Student: What is the target, and where does the binder sit?

Tutor: It is the MTTase N-terminal domain of RimO, the ribosomal protein uS12 methylthiotransferase of Salinispora arenicola. The site spans helices and a loop, mixing nonpolar and charged side chains. Every structure and binding verdict here is computed, not measured.

Student: The target sequence is: RRVALLTLGCARNEVDSEELAARLHADGWQVTTDGEGAEVVVVNTCGFVEKAKQDSIQTLLAAAETGAKVVAAGCMAERYGRELADSLPEAQAVLSFDDYPDISDRLGAVLA

The starting minibinder, 74 residues long, is our first baseline: SVERHLREIAESVKKYTKEIKRVEKKYRKLIKEHPEQAEPINLHSIIAVTKVERKIKMNAKRNIREIEKILRNA

Backbone model:
Amino acid sequence: RRVALLTLGCARNEVDSEELAARLHADGWQVTTDGEGAEVVVVNTCGFVEKAKQDSIQTLLAAAETGAKVVAAGCMAERYGRELADSLPEAQAVLSFDDYPDISDRLGAVLA
Amino acid sequence: SVERHLREIAESVKKYTKEIKRVEKKYRKLIKEHPEQAEPINLHSIIAVTKVERKIKMNAKRNIREIEKILRNA
């Protein structure tokens, strides 16, 4: 199972992406950072400033246009939660920070 | 022709730039009317503007591909 993990923004998001990648590798996922051929794309969003929000939304929409399943994570996903899920149906799931320990199961459910 | 495809890109940019300004004006007005809801209104605005911006990008990509075909076959 192939997952692309796209990281936007700040040093915190880079650390969180390393954790998510390690968890996914441990469960047998093939993790990439370029989105090519991925069945699911996780976008680790940034909402610190307006430009970062715009880039995060752009990245989510671009990923959805490839036909991959799209999952939003990171601080926009945490901050907006259900509001983001309702406003952006192109995302198959919106994950909170509390969902990170269960990332493999959550992505498995998106692909089911 | 190459020039027809370049005109289509310019027309798309002009059309959708006007749409973006209209959308931004609408959401700015909504924020003034409902300042307590500014955060979710701004999120909707960003999403709406980004979707229009992507229309410009996709139109440009399509026309550039056609230009490349013309130049390859010249």

Edited residues are always the binder's, and their partners the target's. The first candidate changes leucine 43 to methionine and threonine 50 to asparagine, both in helix 2. Leu43 rests against Tyr80, Glu83 and Leu84, and Thr50 against Ile57, Gln58 and Leu61. Can it out-bind the baseline?

Tutor: No, it is predicted to fall far short, with no reliable placement. Asparagine may be too polar beside target Ile57 and Leu61, but the edits' effects cannot be separated.

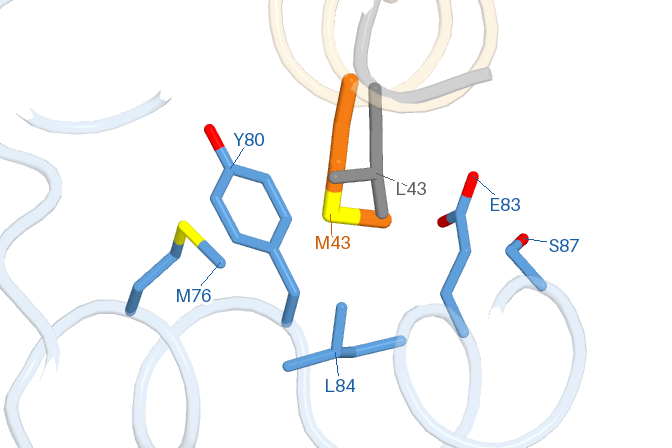
Leucine 43 to methionine, old side chain gray and new orange, with target Tyr80, Glu83 and Leu84 in blue. Here and below, any dashes link polar atoms that lie close in one sampled model; the discussion ignores those that don't recur across predictions.

Student: Evaluate threonine 50 to alanine with lysine 57 to asparagine, where Lys57 only grazes Gln58: better, worse or equivalent?

Tutor: A better predicted binder, and the new baseline. Ala50 touches just Gln58, Asn57 has no lasting partner, and binder Glu53 gains a hydrogen bond to Gln58. A smaller residue at 50 may let the helix settle more comfortably.

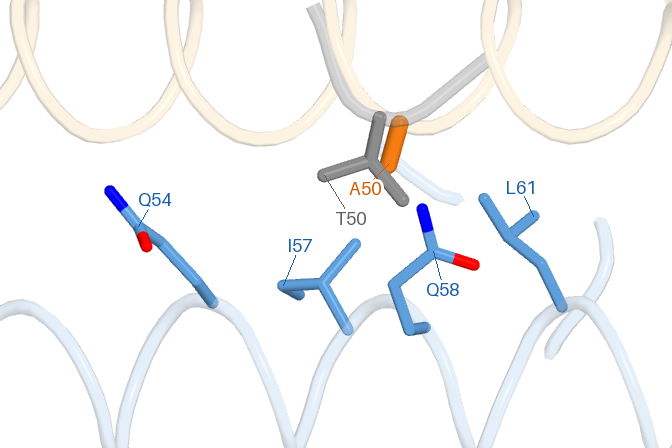
Threonine 50 to alanine, with target Ile57, Gln58 and Leu61.

Student: I need at least the baseline's binding. Does proline 40 to tyrosine with isoleucine 46 to leucine clear that bar? Pro40 brushes Glu83, while Ile46 meets Lys53, Gln54 and Ile57.

Tutor: Yes, it is predicted to match the baseline, which stays. Tyr40 lies against Tyr80 and Glu83, and Leu46 adds Glu50, but binder Ala50 loses Gln58. The added contacts bring no evident benefit.

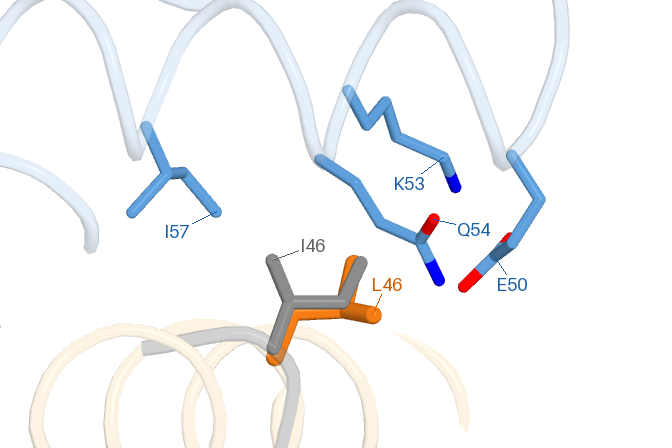
Isoleucine 46 to leucine, with target Glu50, Lys53, Gln54 and Ile57.

Student: Can leucine 43 to phenylalanine with lysine 51 to arginine out-bind the baseline? Leu43 still meets Tyr80, Glu83 and Leu84; Lys51 touches Leu61 and forms a salt bridge with Glu90.

Tutor: Yes, by prediction it can, and both edits carry forward. Phe43 contacts Lys53, Met76, Tyr80 and Leu84. Arg51 keeps the bridge and hydrogen-bonds to the Ser87 backbone. Either the ring's reach or arginine's additional hydrogen-bond donors could help.

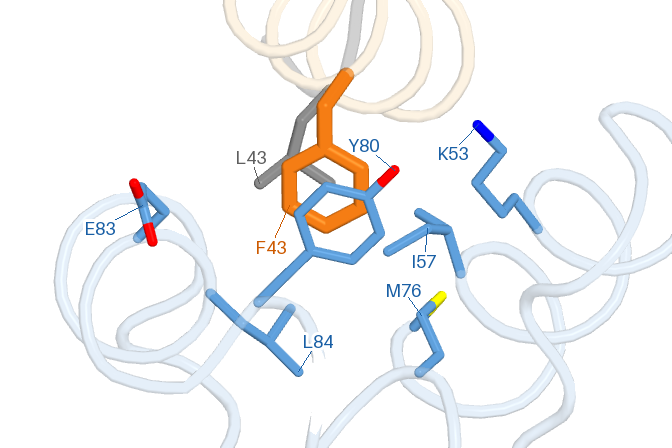
Leucine 43 to phenylalanine, with target Met76, Tyr80 and Leu84.

Student: Evaluate proline 40 to isoleucine with asparagine 57 to isoleucine. Neither old residue now contacts the target consistently.

Tutor: A better binder in the model, so this becomes the baseline. Ile40 rests on Tyr80 and Glu83, while binder Ile57 only skims Gln58. Replacing proline may add nonpolar contact and steady the helix, though neither edit is tested alone.

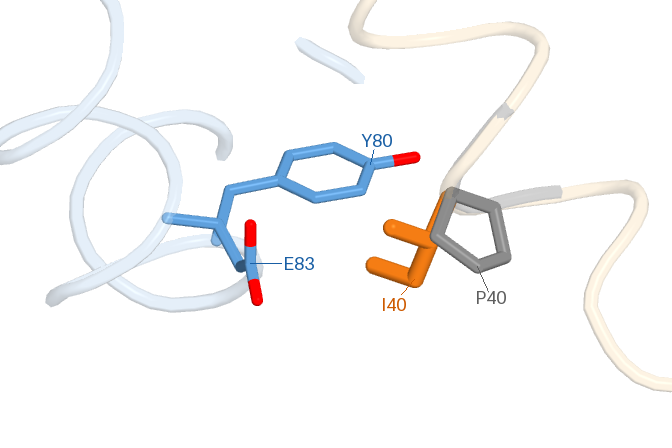
Proline 40 to isoleucine, with target Tyr80 and Glu83.

Student: Does phenylalanine 43 to valine with methionine 58 to histidine at least equal this baseline? Phe43 now touches target Ile57, Met76, Tyr80 and Leu84, and Met58 touches Glu65.

Tutor: Yes, predicted binding is about level, and the baseline stands. Val43 retains only Tyr80, while His58 adds a hydrogen bond to Glu65. That bond may offset lost packing, or the ring may matter less than its contacts suggest.

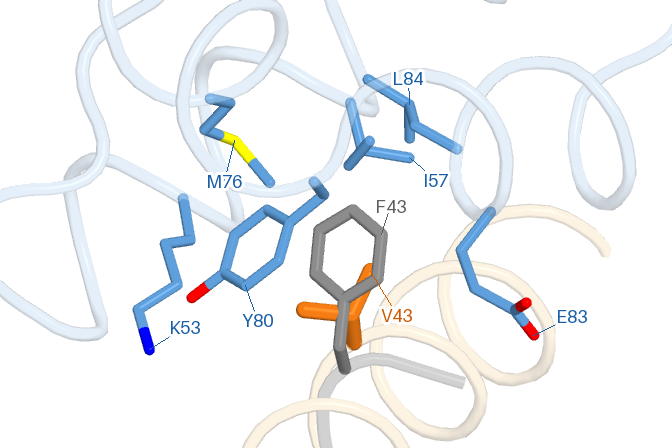
Phenylalanine 43 to valine, with target Ile57, Met76, Tyr80 and Leu84.

Student: Can arginine 51 to asparagine with arginine 54 to lysine beat the baseline? Arg51 holds Ser87 and Glu90. Arg54 hydrogen-bonds to Gln58, lies across Leu61 and Ala62, and forms a salt bridge with Glu65.

Tutor: No, computed binding falls far short, and its placement is uncertain. Asparagine is probably too short to replace Arg51, and lysine keeps the charge without arginine's broad hydrogen-bonding tip.

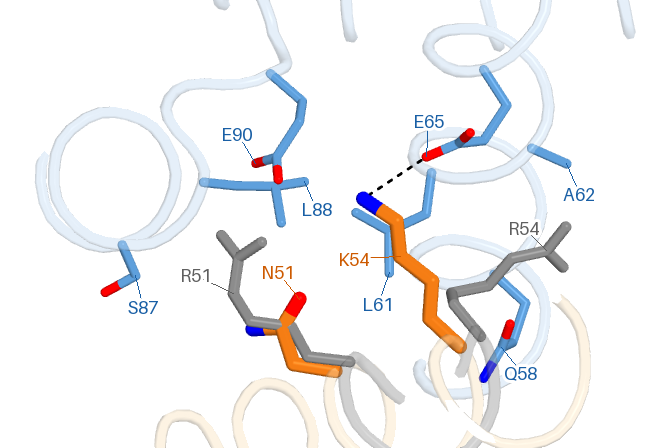
Arginine 51 to asparagine and arginine 54 to lysine, with target Gln58, Glu65, Ser87 and Glu90.

Student: Evaluate glutamate 53 to aspartate with arginine 54 to valine. Both old residues hydrogen-bond to Gln58.

Tutor: A far worse predicted binder, without a trustworthy pose. The shorter side chains plausibly cannot reach Gln58, and valine offers target Glu65 no charge.

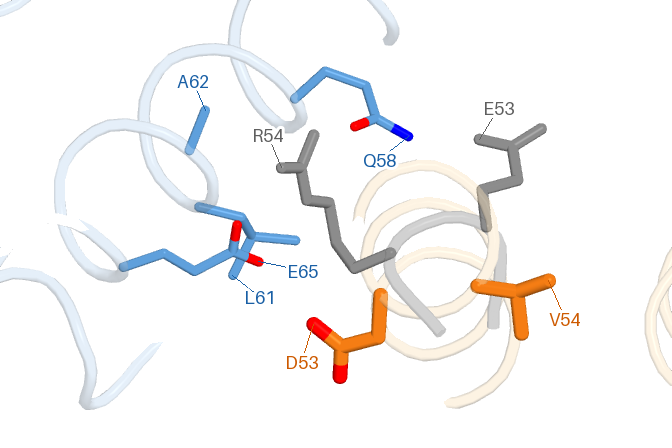
Glutamate 53 to aspartate and arginine 54 to valine, overlaid on the baseline pose, with target Gln58 and Glu65.

Student: Does glutamate 39 to arginine with arginine 54 to aspartate meet the baseline's standard? Glu39 pairs with Arg79 and hydrogen-bonds to Tyr80; Arg54 pairs with Glu65.

Tutor: No, it is expected to bind far more weakly, and no dependable arrangement emerges. Both reversals would put like charges together, so repulsion is a likely cause.

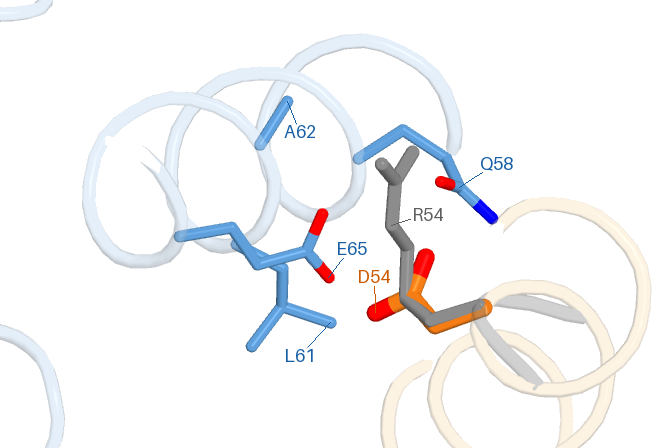
Arginine 54 to aspartate, overlaid on the baseline pose, with target Leu61 and Glu65.

Student: Can arginine 51 to isoleucine with glutamate 53 to glutamine out-bind the baseline? Arg51 links Ser87 and Glu90, and Glu53 bonds to Gln58.

Tutor: No, it falls short in the prediction. Gln53 preserves its hydrogen bond, but Ile51 merely brushes Leu61. Losing the polar links at 51 seems the likelier cost.

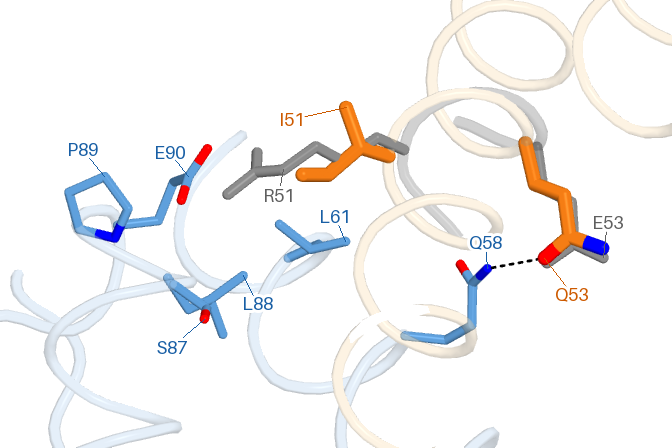
Arginine 51 to isoleucine and glutamate 53 to glutamine, with target Gln58, Leu61, Ser87 and Glu90.

Student: Evaluate arginine 54 to glutamine with methionine 58 to arginine. Both old residues contact Glu65, Arg54 through a salt bridge.

Tutor: A worse binder, as modelled. Gln54 touches Leu61 and hydrogen-bonds to Glu65, but loses Gln58 and Ala62. Arg58 takes over the salt bridge, suggesting that a nearby charge cannot replace everything Arg54 does.

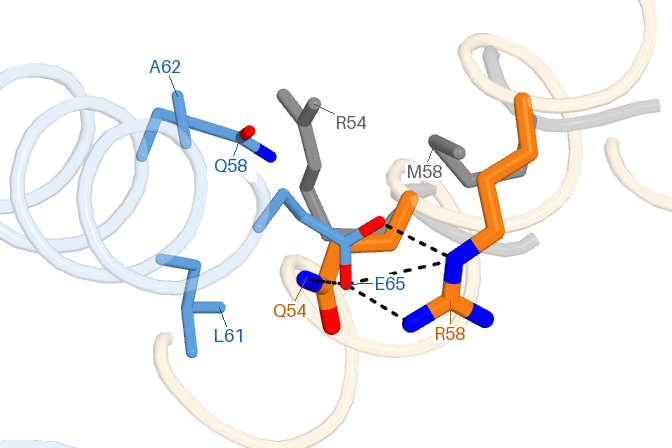
Arginine 54 to glutamine and methionine 58 to arginine, with target Gln58, Leu61, Ala62 and Glu65.

Student: Does asparagine 42 to glutamate with arginine 54 to tyrosine keep up with the baseline? Asn42 hydrogen-bonds to Glu50, while Arg54 stretches from Gln58 to Glu65.

Tutor: No, predicted binding is far weaker. Glu42 has no stable partner, perhaps repelled by target Glu50. Tyr54 still covers Leu61 and Ala62 but lacks arginine's polar links, which probably costs binding too.

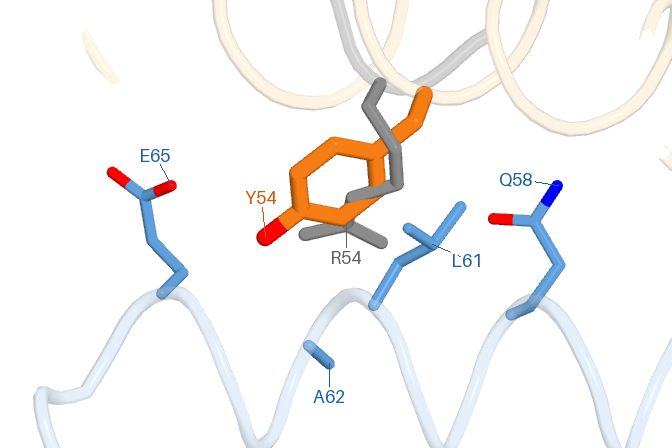
Arginine 54 to tyrosine, with target Gln58, Leu61, Ala62 and Glu65.

Student: Can arginine 51 to tyrosine with isoleucine 57 to threonine outdo the baseline? Arg51 engages Ser87 and Glu90; binder Ile57 skims Gln58.

Tutor: No, it is computed to fall short. Tyr51 meets Leu61 and Leu88 and hydrogen-bonds to Glu90, while Thr57 makes no lasting contact. A neutral ring seems a poor exchange for the salt bridge and backbone bond.

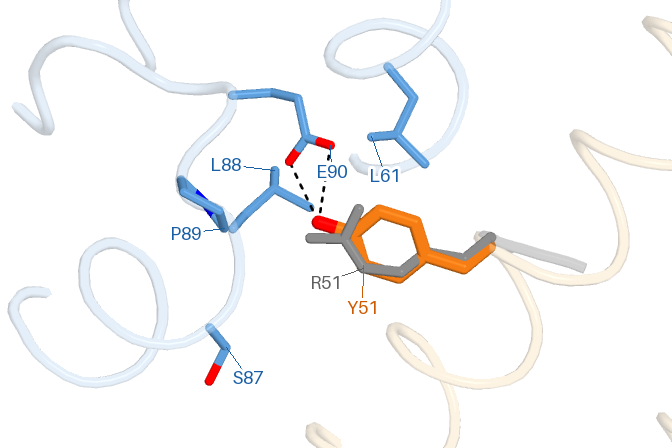
Arginine 51 to tyrosine, with target Leu61, Ser87, Leu88 and Glu90.

Student: Evaluate isoleucine 46 to serine with alanine 50 to tyrosine. Ile46 sits among target Glu50, Lys53, Gln54 and Ile57; Ala50 lightly touches target Ile57, Gln58 and Leu61.

Tutor: A far worse predicted binder, with no convincing placement. Serine probably gives up nonpolar packing, while tyrosine may crowd a spot where alanine fits.

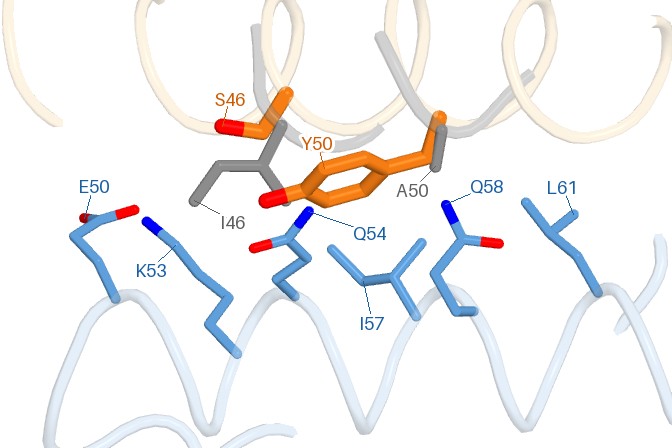
Isoleucine 46 to serine and alanine 50 to tyrosine, with target Lys53, Gln54, Ile57 and Leu61.

Student: Does isoleucine 46 to histidine with isoleucine 47 to asparagine clear the baseline's bar? Both isoleucines lean on target Ile57.

Tutor: No, modelled binding falls far below it. The binder sits differently, with His46 lacking a regular partner and Asn47 hydrogen-bonding to Glu18. Polar replacements probably disrupt the nonpolar patch that positions the helix.

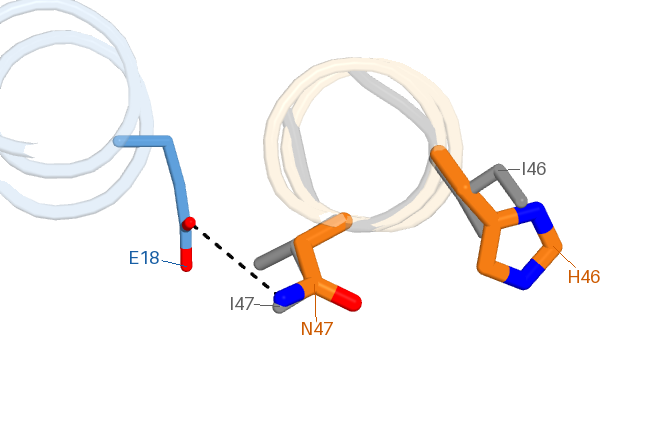
Isoleucine 46 to histidine and isoleucine 47 to asparagine, with the baseline overlaid on the new pose beside target Glu18.

Student: Can glutamate 8 to leucine with alanine 10 to glutamate out-bind the baseline? Both lie in helix 1, without persistent target contacts.

Tutor: No, the prediction is a tie, so the baseline stays. Neither new residue engages the target, which probably explains it.

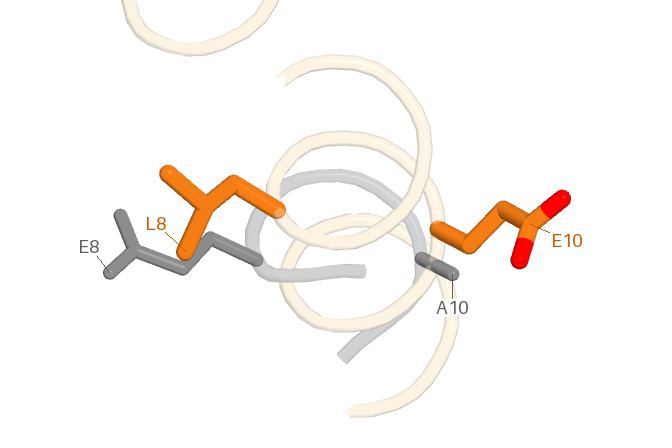
Glutamate 8 to leucine and alanine 10 to glutamate, with no target residue near enough to draw.

Student: Evaluate glutamate 39 to phenylalanine with isoleucine 47 to valine. Glu39 bonds to Arg79 and Tyr80, and Ile47 touches target Ile57.

Tutor: A worse binder, by prediction. Phe39 lies against Arg79 and Tyr80, and Val47 meets target Ile57, Ser87 and Leu88. The new packing apparently fails to repay the lost salt bridge and hydrogen bond, though valine may share the blame.

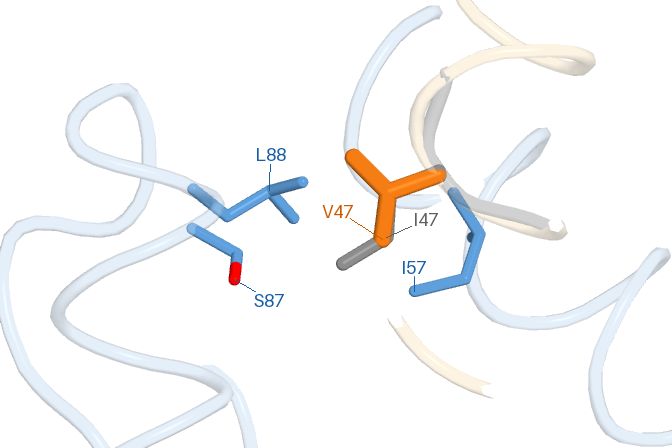
Isoleucine 47 to valine, with target Ile57, Ser87 and Leu88.

Student: Is phenylalanine 43 to valine with arginine 54 to tryptophan at least as good as the baseline? Phe43 contacts the patch around Met76 and Tyr80; Arg54 bonds to Gln58 and Glu65.

Tutor: No, it is predicted to fall far short. Val43 keeps only Tyr80, and Trp54 covers Leu61, Ala62 and Glu65 without polar bonds. Since Val43 also appears in a tied candidate, suspicion falls mainly on Trp54, though His58 may compensate there.

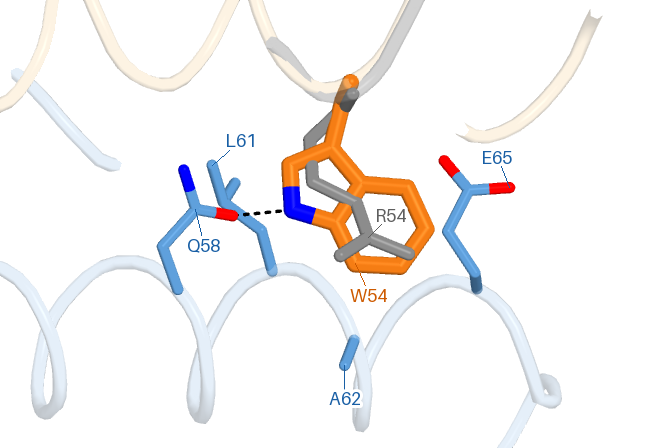
Arginine 54 to tryptophan, with target Gln58, Leu61, Ala62 and Glu65.

Student: Which candidate is best overall?

Tutor: The one carrying Ile40, Phe43, Ala50, Arg51 and Ile57, predicted to bind far better than the start, with a confidently modelled interface: SVERHLREIAESVKKYTKEIKRVEKKYRKLIKEHPEQAEIINFHSIIAVARVERKIIMNAKRNIREIEKILRNA

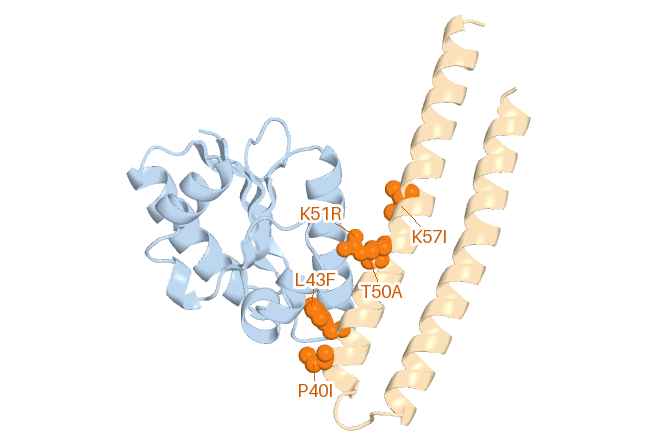
The final complex, target pale blue and binder pale orange, with side chains that differ from the start as orange spheres.

Student: What does this target want from a binder?

Tutor: The predictions favor a helix with a nonpolar middle flanked by complementary charges. On the binder, Ile46 and Ile47 cover target Ile57, while Ile40 and Phe43 meet the area around target Tyr80, although valine at 43 ties when paired with His58. A small residue seems to suit position 50.

Around that middle, they favor binder Glu39 facing Arg79, Arg51 joining Ser87 and Glu90, and Arg54 spanning Gln58 to Glu65, with binder Asn42 and Glu53 adding hydrogen bonds. Every candidate replacing Arg54 has weaker predicted binding, though each carries another edit too. The predictions argue against reversing those charges, trading salt bridges for bulk, making 46 and 47 polar, or crowding position 50.